Mutating an antibody Fv against a DUF167 protein

The target is a DUF167 domain-containing protein from Sphingomonas: MNQSNNNGGLPFAADADGVTLAVRVTPRASRTEIVGVRDMTDGRLALAVRVASPPAEGKANAALIDFLADTLGIARSAINLRAGTSARLKLVRVSGDGPALAARLAALVGV

The starting Fv, with its heavy chain (HC) and light chain (LC) each numbered sequentially: VH: QVQLQESGPGLVEPSGTLSLTCAVSGGSISEINFYTWVRQTPGTGLEWIGEIFAEVLPTYNPSLKSRVTISVDKSKNQFSLKLSSVIAADTAAYYCARSDIDDDYKVYWGQGTLVTVSS VL: DIQMTQSPSSLSASVGDRVSITCRASQNRRGSVNWYQQKPGKAPKLLINATSKLQSGVPSRVSGSGSGTDFTLTISSLQSEDFATYYCQQPSFFGTTFGQGTKVEIK

Folding the sequences together gives this model.
Amino acid sequence: MNQSNNNGGLPFAADADGVTLAVRVTPRASRTEIVGVRDMTDGRLALAVRVASPPAEGKANAALIDFLADTLGIARSAINLRAGTSARLKLVRVSGDGPALAARLAALVGV
Amino acid sequence: QVQLQESGPGLVEPSGTLSLTCAVSGGSISEINFYTWVRQTPGTGLEWIGEIFAEVLPTYNPSLKSRVTISVDKSKNQFSLKLSSVIAADTAAYYCARSDIDDDYKVYWGQGTLVTVSS
Amino acid sequence: DIQMTQSPSSLSASVGDRVSITCRASQNRRGSVNWYQQKPGKAPKLLINATSKLQSGVPSRVSGSGSGTDFTLTISSLQSEDFATYYCQQPSFFGTTFGQGTKVEIK
């Protein structure tokens, strides 16, 4: 229901209507993939994702959204880039069944 | 070097609105920084009120969420706290802070300002 | 809700003593903890981020460790300037929680 401080050990938090996740994007990869969960300099966690696209912010953002939609099996329109459009660190909102989406994300990062 | 300074009324009437502003100098408000409000009493220690990331994503302490708003004014290089419907327990020292999360993690703090909710 | 519980709430120690402060999360967060020092009338000062990384200018007698739900700040040889209150904090993009604080009194 609410975002919770209690999800500090994961790069995402769920409520009833979706999941918010922190993503660190690396462009110019040979393929688009989840690398894993990585520590940031302040100890916060982000989902590290490589994207097979030029670093131009519109192209990397589109590649990330397409990848997440395909990986989670949801419509592209359910994914909204809430912050960090011009930065490698991004906050992404995924609309849907929050607990189910969180379970799928947890399985993808091996937890 | 980045400096932060809180300003606002030090006395607020019960049921009124506490309103504080944090002026940032020596650097501009940017998309990759966190802008945070924290308060403190002798009885409660440090209490995180909330923060705003990239001027668009506020996150609040669940216990205060219904009464708190944090916002950014980029044109004035400031961010703000509003806390509505104040009670005596809201009397505290209020601090603003900025967290830079680049290669060299650093947190900048204001000096703090006492706000008293008088009856 | 995750709460961060510090212990002890206060302690008295002599210069040269080894002191340890613990911070316990109510749930396993898998994340890290920051440690702050605060002296009267001053803003908090970050000592350690990411559980064990010392901030620039922090003396090596200060260290942090832990994982899961249990985290520890240790001062290996207490000095008079270490009189302060210490707070743990677990940051998150989705919110942050401070511990209740530990007051260290030098005797």

All structures and binding effects here are computed rather than measured, so they may be mistaken.

What happens when HC D102T is combined with LC S92P?

Prediction: The calculation disfavors this variant. In the parent sequence, the backbones of HC D102 in CDR-H3 and LC S92 in CDR-L3 hydrogen bond to target T41 and R44, respectively. The variant cannot be placed reliably on the target. Proline restricts the backbone and lacks an amide hydrogen, so it may disturb CDR-L3, but either mutation could be responsible.

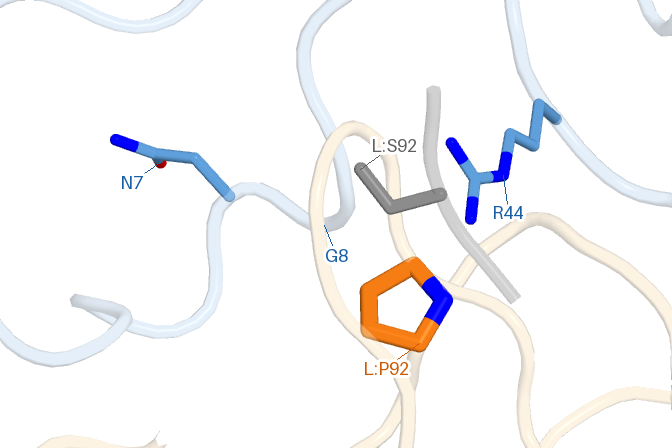
LC S92P, with the old side chain in gray, the new one in orange, and target N7, G8 and R44 in blue. Dashes in these pictures mark polar contacts in a single prediction; the discussion ignores those that don't recur across predictions.

What does HC I32M do in CDR-H1?

Prediction: It is strongly favored and becomes part of the parent sequence. Isoleucine only grazes target A87, whereas methionine rests against target L89. Its longer, flexible side chain probably reaches a hydrophobic surface that branched isoleucine misses. Hydrogen bonds also appear elsewhere, from the HC V56 backbone to target R82 and from LC Q27 to target N6.

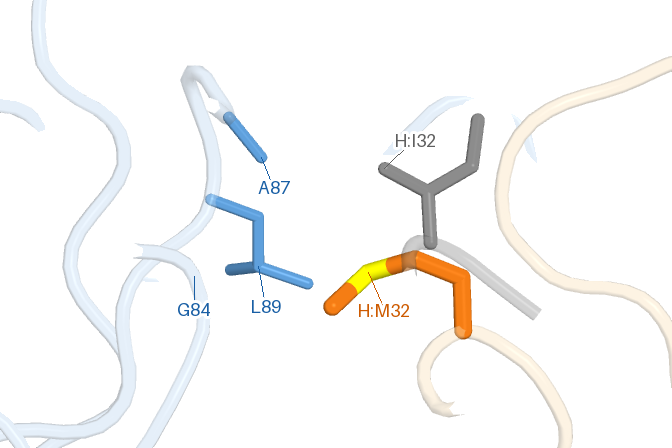
HC I32M with target G84, A87 and L89.

How does HC D104E fare alongside LC S92N?

Prediction: The pair is disfavored. Neither acidic residue at HC 104, in CDR-H3, makes a lasting target contact. LC N92 keeps the backbone hydrogen bond to target R44, adds one to the backbone of target G8, and touches target G9. However, the recently gained bonds from HC V56 and LC Q27 disappear, which may outweigh the local gains.

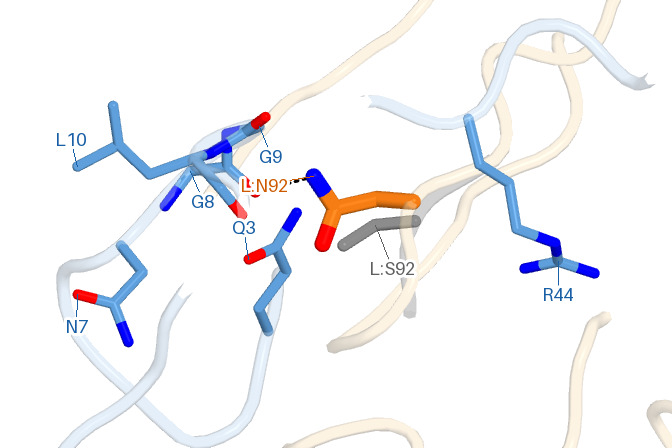
LC S92N with target N7, G8, G9 and R44.

What about LC F94L, in CDR-L3?

Prediction: The calculation strongly disfavors it. The phenylalanine lies across target P11, F12, A13, T20 and L21, and with leucine no dependable binding arrangement emerges. Leucine is also hydrophobic, so this patch seems to need something more, probably the broad, flat face of the ring.

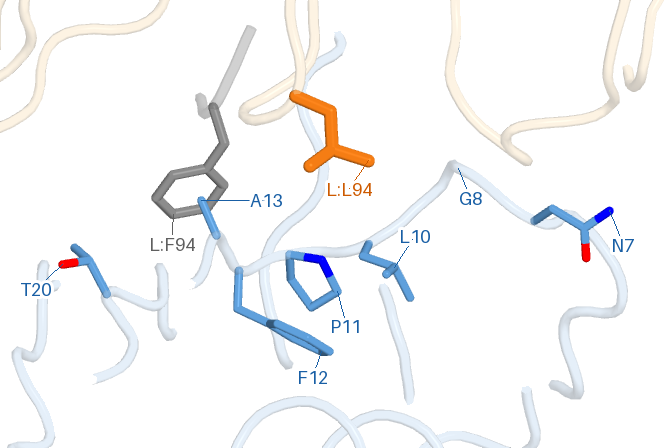
LC F94L with target P11, F12, A13 and T20.

What comes of pairing HC D103L with LC A50D?

Prediction: This variant is strongly disfavored. HC 103, in CDR-H3, only brushes target T41 as either residue. In CDR-L2, LC A50 sits lightly against target T41, D42 and G43, and aspartate there brings a negative charge close to target D39. Repulsion is a plausible cause, although the mutation is not tested alone. The HC V56 and LC Q27 hydrogen bonds are lost too.

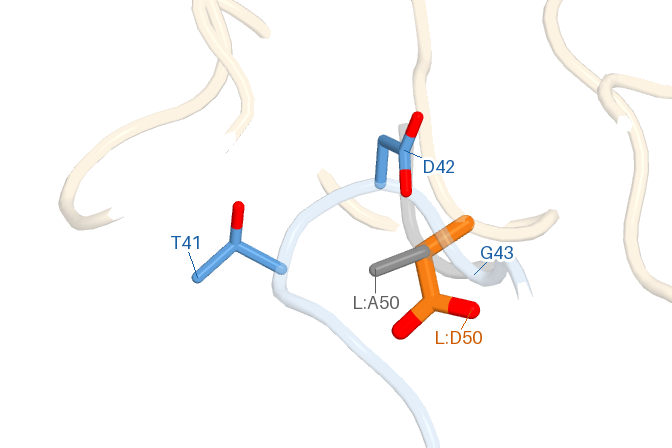
LC A50D with target T41, D42 and G43.

How does CDR-H2 respond to HC V56F?

Prediction: The mutation is disfavored by a wide margin. Valine both contacts target R82 and hydrogen bonds to it through the backbone, while phenylalanine keeps only the contact. HC L57 gains contact with target T20, but LC Q27 loses its bond to target N6. The bulky ring may push the loop out of hydrogen bonding position.

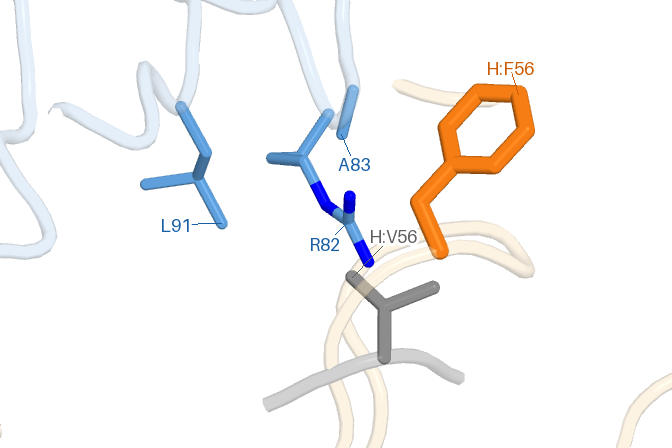
HC V56F with target R82, A83 and L91.

What if LC R29I and LC P91A are made together?

Prediction: The calculation favors them, and both carry forward. In CDR-L1, LC R29 hydrogen bonds to target N6 and touches target G8 and G9, while isoleucine has no stable partner. In CDR-L3, LC A91 lies against target R44, as proline does.

The binder also shifts on the target. LC S32 gains side-chain and backbone hydrogen bonds to target D39, and LC N34 meets target D42, while HC I101 leaves that residue and LC Q27 loses its bond to target N6. Releasing one contact may let the light chain settle better elsewhere, but neither mutation can be credited alone.

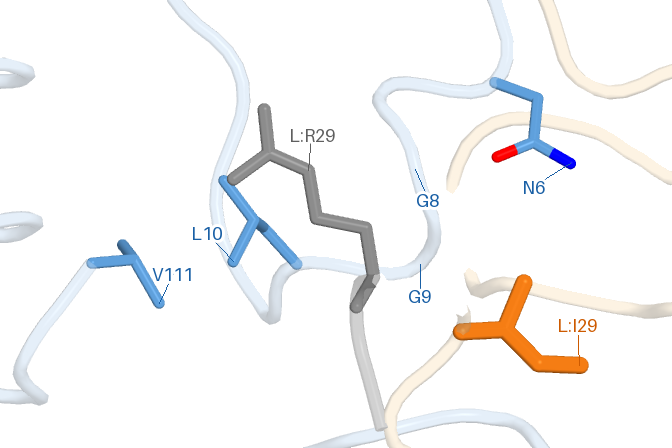
LC R29I with target N6, G8, G9, L10 and V111.

What is the effect of LC S92R by itself?

Prediction: It is heavily disfavored. Arginine retains the backbone hydrogen bond to target R44 but gives up serine's contact with target G9. LC S32 loses hydrogen bonds to target D39 and G43, and LC N34 leaves target D42, although HC I101 regains contacts with target T41 and D42. A long, charged side chain probably fits poorly here, especially beside another arginine.

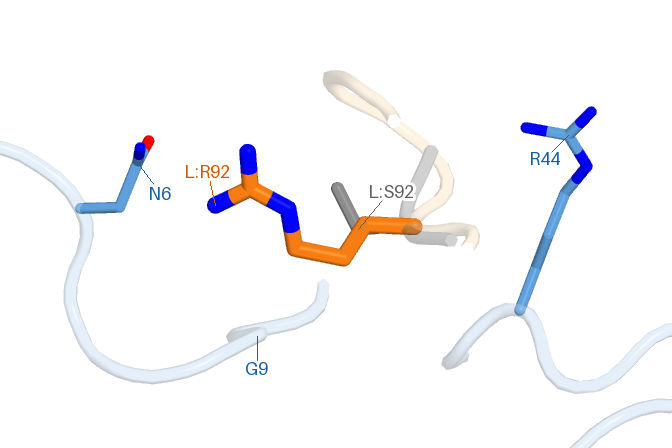
LC S92R with target N6, G9 and R44.

How do LC F93W and LC G95E work out in CDR-L3?

Prediction: Together they are disfavored. LC F93 nestles among target A22, M40, R44, L45, A46 and L89. Tryptophan keeps most of these and hydrogen bonds to the target L45 backbone, but no longer packs with L45 or A46. LC 95 just skims target N6 either way. Elsewhere, LC R30 gains target L10 and HC F53 loses target L89. The larger ring may crowd this shared surface, though replacing a flexible glycine could also matter.

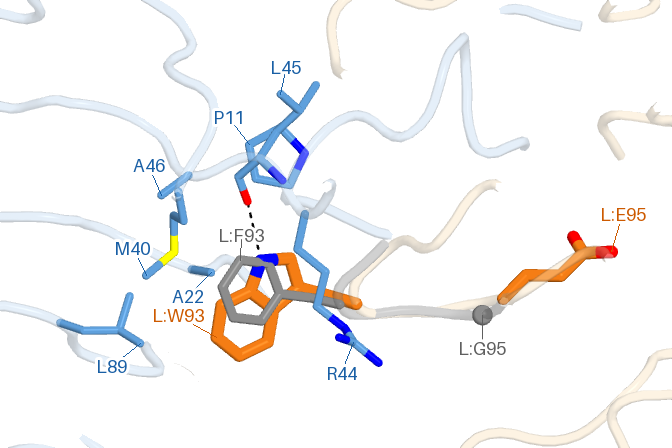
LC F93W and LC G95E with target A22, M40, R44, L45, A46 and L89.

Where does HC E51Q plus HC I101L lead?

Prediction: This variant is favored by the calculation and becomes the parent sequence. In CDR-H2, the salt bridge from HC E51 to target R44 becomes a hydrogen bond from neutral glutamine. In CDR-H3, HC 101 trades target L89 for M40, another suitable partner for a hydrophobic side chain. HC T59 also gains contact with target S4, and LC D1 with target N6. The salt bridge appears dispensable in this combination, but which mutation helps is unresolved.

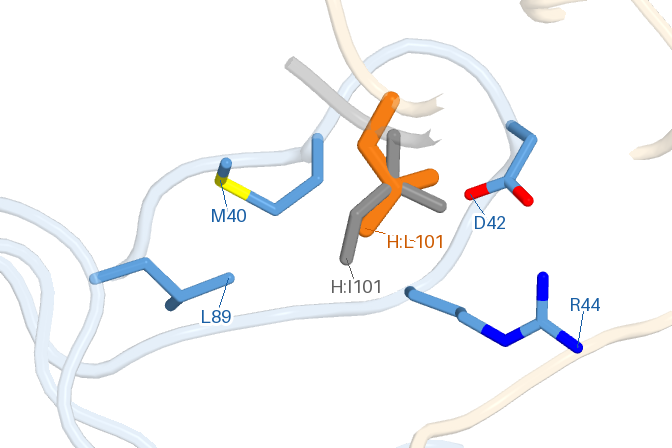
HC I101L with target M40, D42, R44 and L89.

What follows from LC A91Q with LC F93E?

Prediction: The calculation strongly disfavors the combination. Both parent residues contact target R44, and LC F93 also covers target A22, M40, L45 and L89. The variant yields no trustworthy complex. Glutamate could in principle pair with the arginine, but exchanging a ring for a charge in such hydrophobic surroundings is probably costly. The larger glutamine may add to the problem.

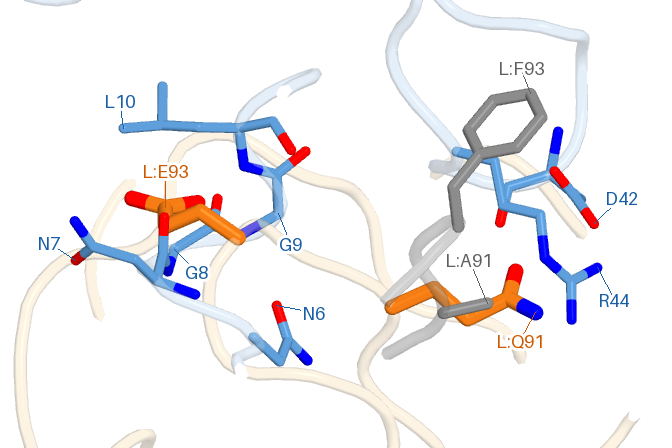
LC F93E and LC A91Q laid onto the parent's pose, with target N6 to L10, D42 and R44.

And HC F53W together with LC Q90L?

Prediction: These mutations are strongly disfavored. In CDR-H2, tryptophan extends the reach of HC 53 from target L89 to A22 and L91 as well. In CDR-L3, LC 90 exchanges a hydrogen bond to target N6 for contact with target G8. LC N49 and LC F94 gain contacts, but HC M32 leaves target L89, and HC Q51 and HC V56 lose their bonds to target R44 and R82. Tryptophan may be displacing its neighbors, while leucine's side chain cannot replace glutamine's hydrogen bond.

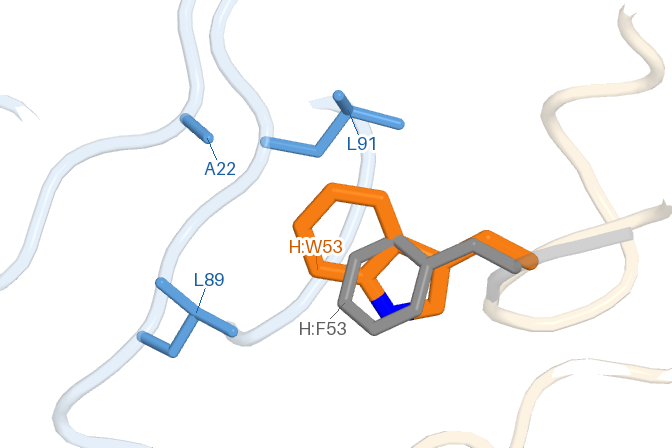
HC F53W with target A22, L89 and L91.

How does a variant with HC F53M and HC Y105F compare?

Prediction: It is disfavored relative to the parent sequence. Methionine at HC 53 meets target L91 instead of L89. In CDR-H3, HC F105 stays against target D42 but, lacking tyrosine's hydroxyl, no longer hydrogen bonds to it. HC V56 also lets go of target R82, and HC L101 of target M40. The missing ring, the missing hydroxyl or both could explain the result.

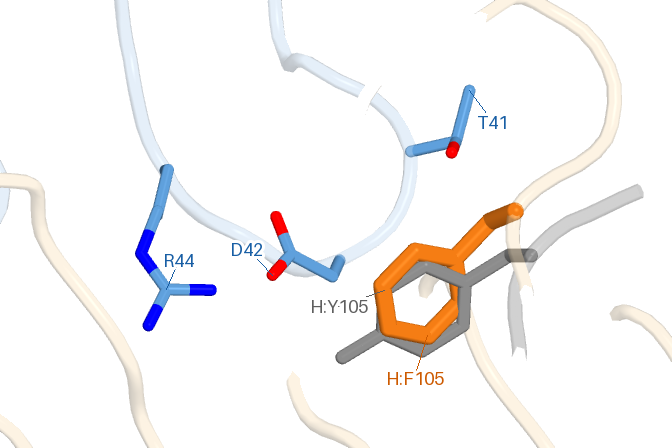
HC Y105F with target T41, D42 and R44.

What does the calculation make of HC Y60N?

Prediction: It is roughly neutral, and the parent sequence keeps tyrosine. This CDR-H2 residue forms backbone-to-backbone hydrogen bonds with target N2 and S4 and leans against N2. Asparagine retains only the bond with S4, suggesting that contact with the tip of the target's N-terminus contributes little.

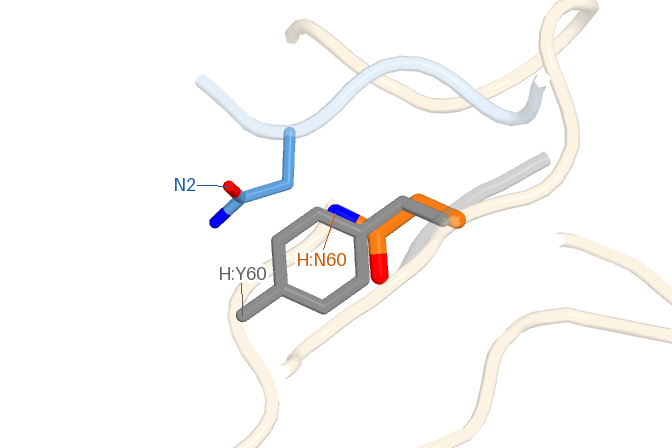
HC Y60N with target N2.

What happens with HC L57P, in the same loop?

Prediction: Proline is disfavored here. Leucine makes hydrophobic contact with target L91, while proline has no persistent contact. HC V56 picks up target L91 and LC A50 meets target T41, but the hydrogen bonds from HC Q51 and HC V56 vanish, as does the contact between HC T59 and target S4. Shorter reach and a constrained backbone probably both contribute.

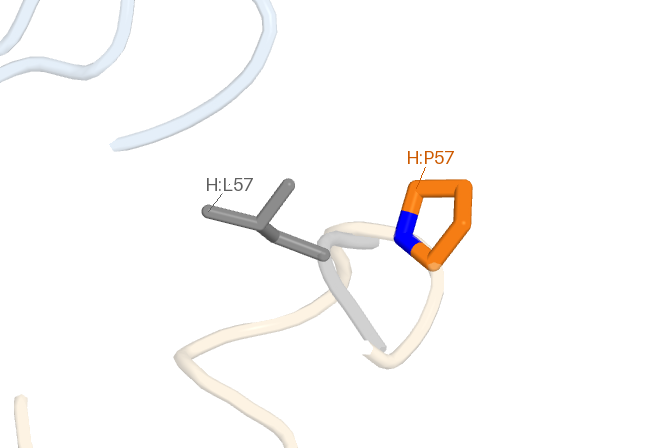
HC L57P, with the parent binder laid onto the variant's pose and no target residue near enough to draw.

The best design overall carries HC I32M, HC E51Q, HC I101L, LC R29I and LC P91A. The calculation strongly favors it over the starting Fv and models its interface with confidence.

Its sequence is: VH: QVQLQESGPGLVEPSGTLSLTCAVSGGSISEMNFYTWVRQTPGTGLEWIGQIFAEVLPTYNPSLKSRVTISVDKSKNQFSLKLSSVIAADTAAYYCARSDLDDDYKVYWGQGTLVTVSS VL: DIQMTQSPSSLSASVGDRVSITCRASQNIRGSVNWYQQKPGKAPKLLINATSKLQSGVPSRVSGSGSGTDFTLTISSLQSEDFATYYCQQASFFGTTFGQGTKVEIK

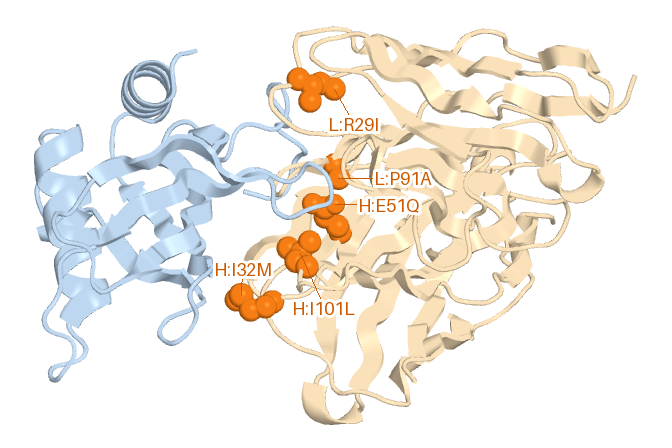
The final complex, with the target in pale blue, the binder in pale orange and the mutated side chains as orange spheres.

So what does this target want from a binder? On its strands, the predictions favor hydrophobic side chains of a particular shape. These are phenylalanine at LC 94 over target F12, A13 and T20, phenylalanine at LC 93 and HC 53 around target L89, and leucine at HC 57 against target L91. Flexible methionine at HC 32, also reaching target L89, is the only improvement traced to a single mutation.

Along the target loop from D39 to R44, the favored design offers neutral hydrogen bonding groups at LC S32, LC N34, HC Q51 and HC Y105, with HC L101 against target M40. It keeps compact residues at LC 50, LC 91 and LC 92, and also at HC 56 beside target R82.

The predictions argue against bulk at HC 56 or LC 92, losing the ring at LC 94, and proline at HC 57. Less certainly, because these mutations come in pairs, they discourage negative charge at LC 50 or LC 93, proline at LC 92, and tryptophan at HC 53 or LC 93. Overall, they favor side chains that suit the surrounding interface over those that merely add contacts of their own.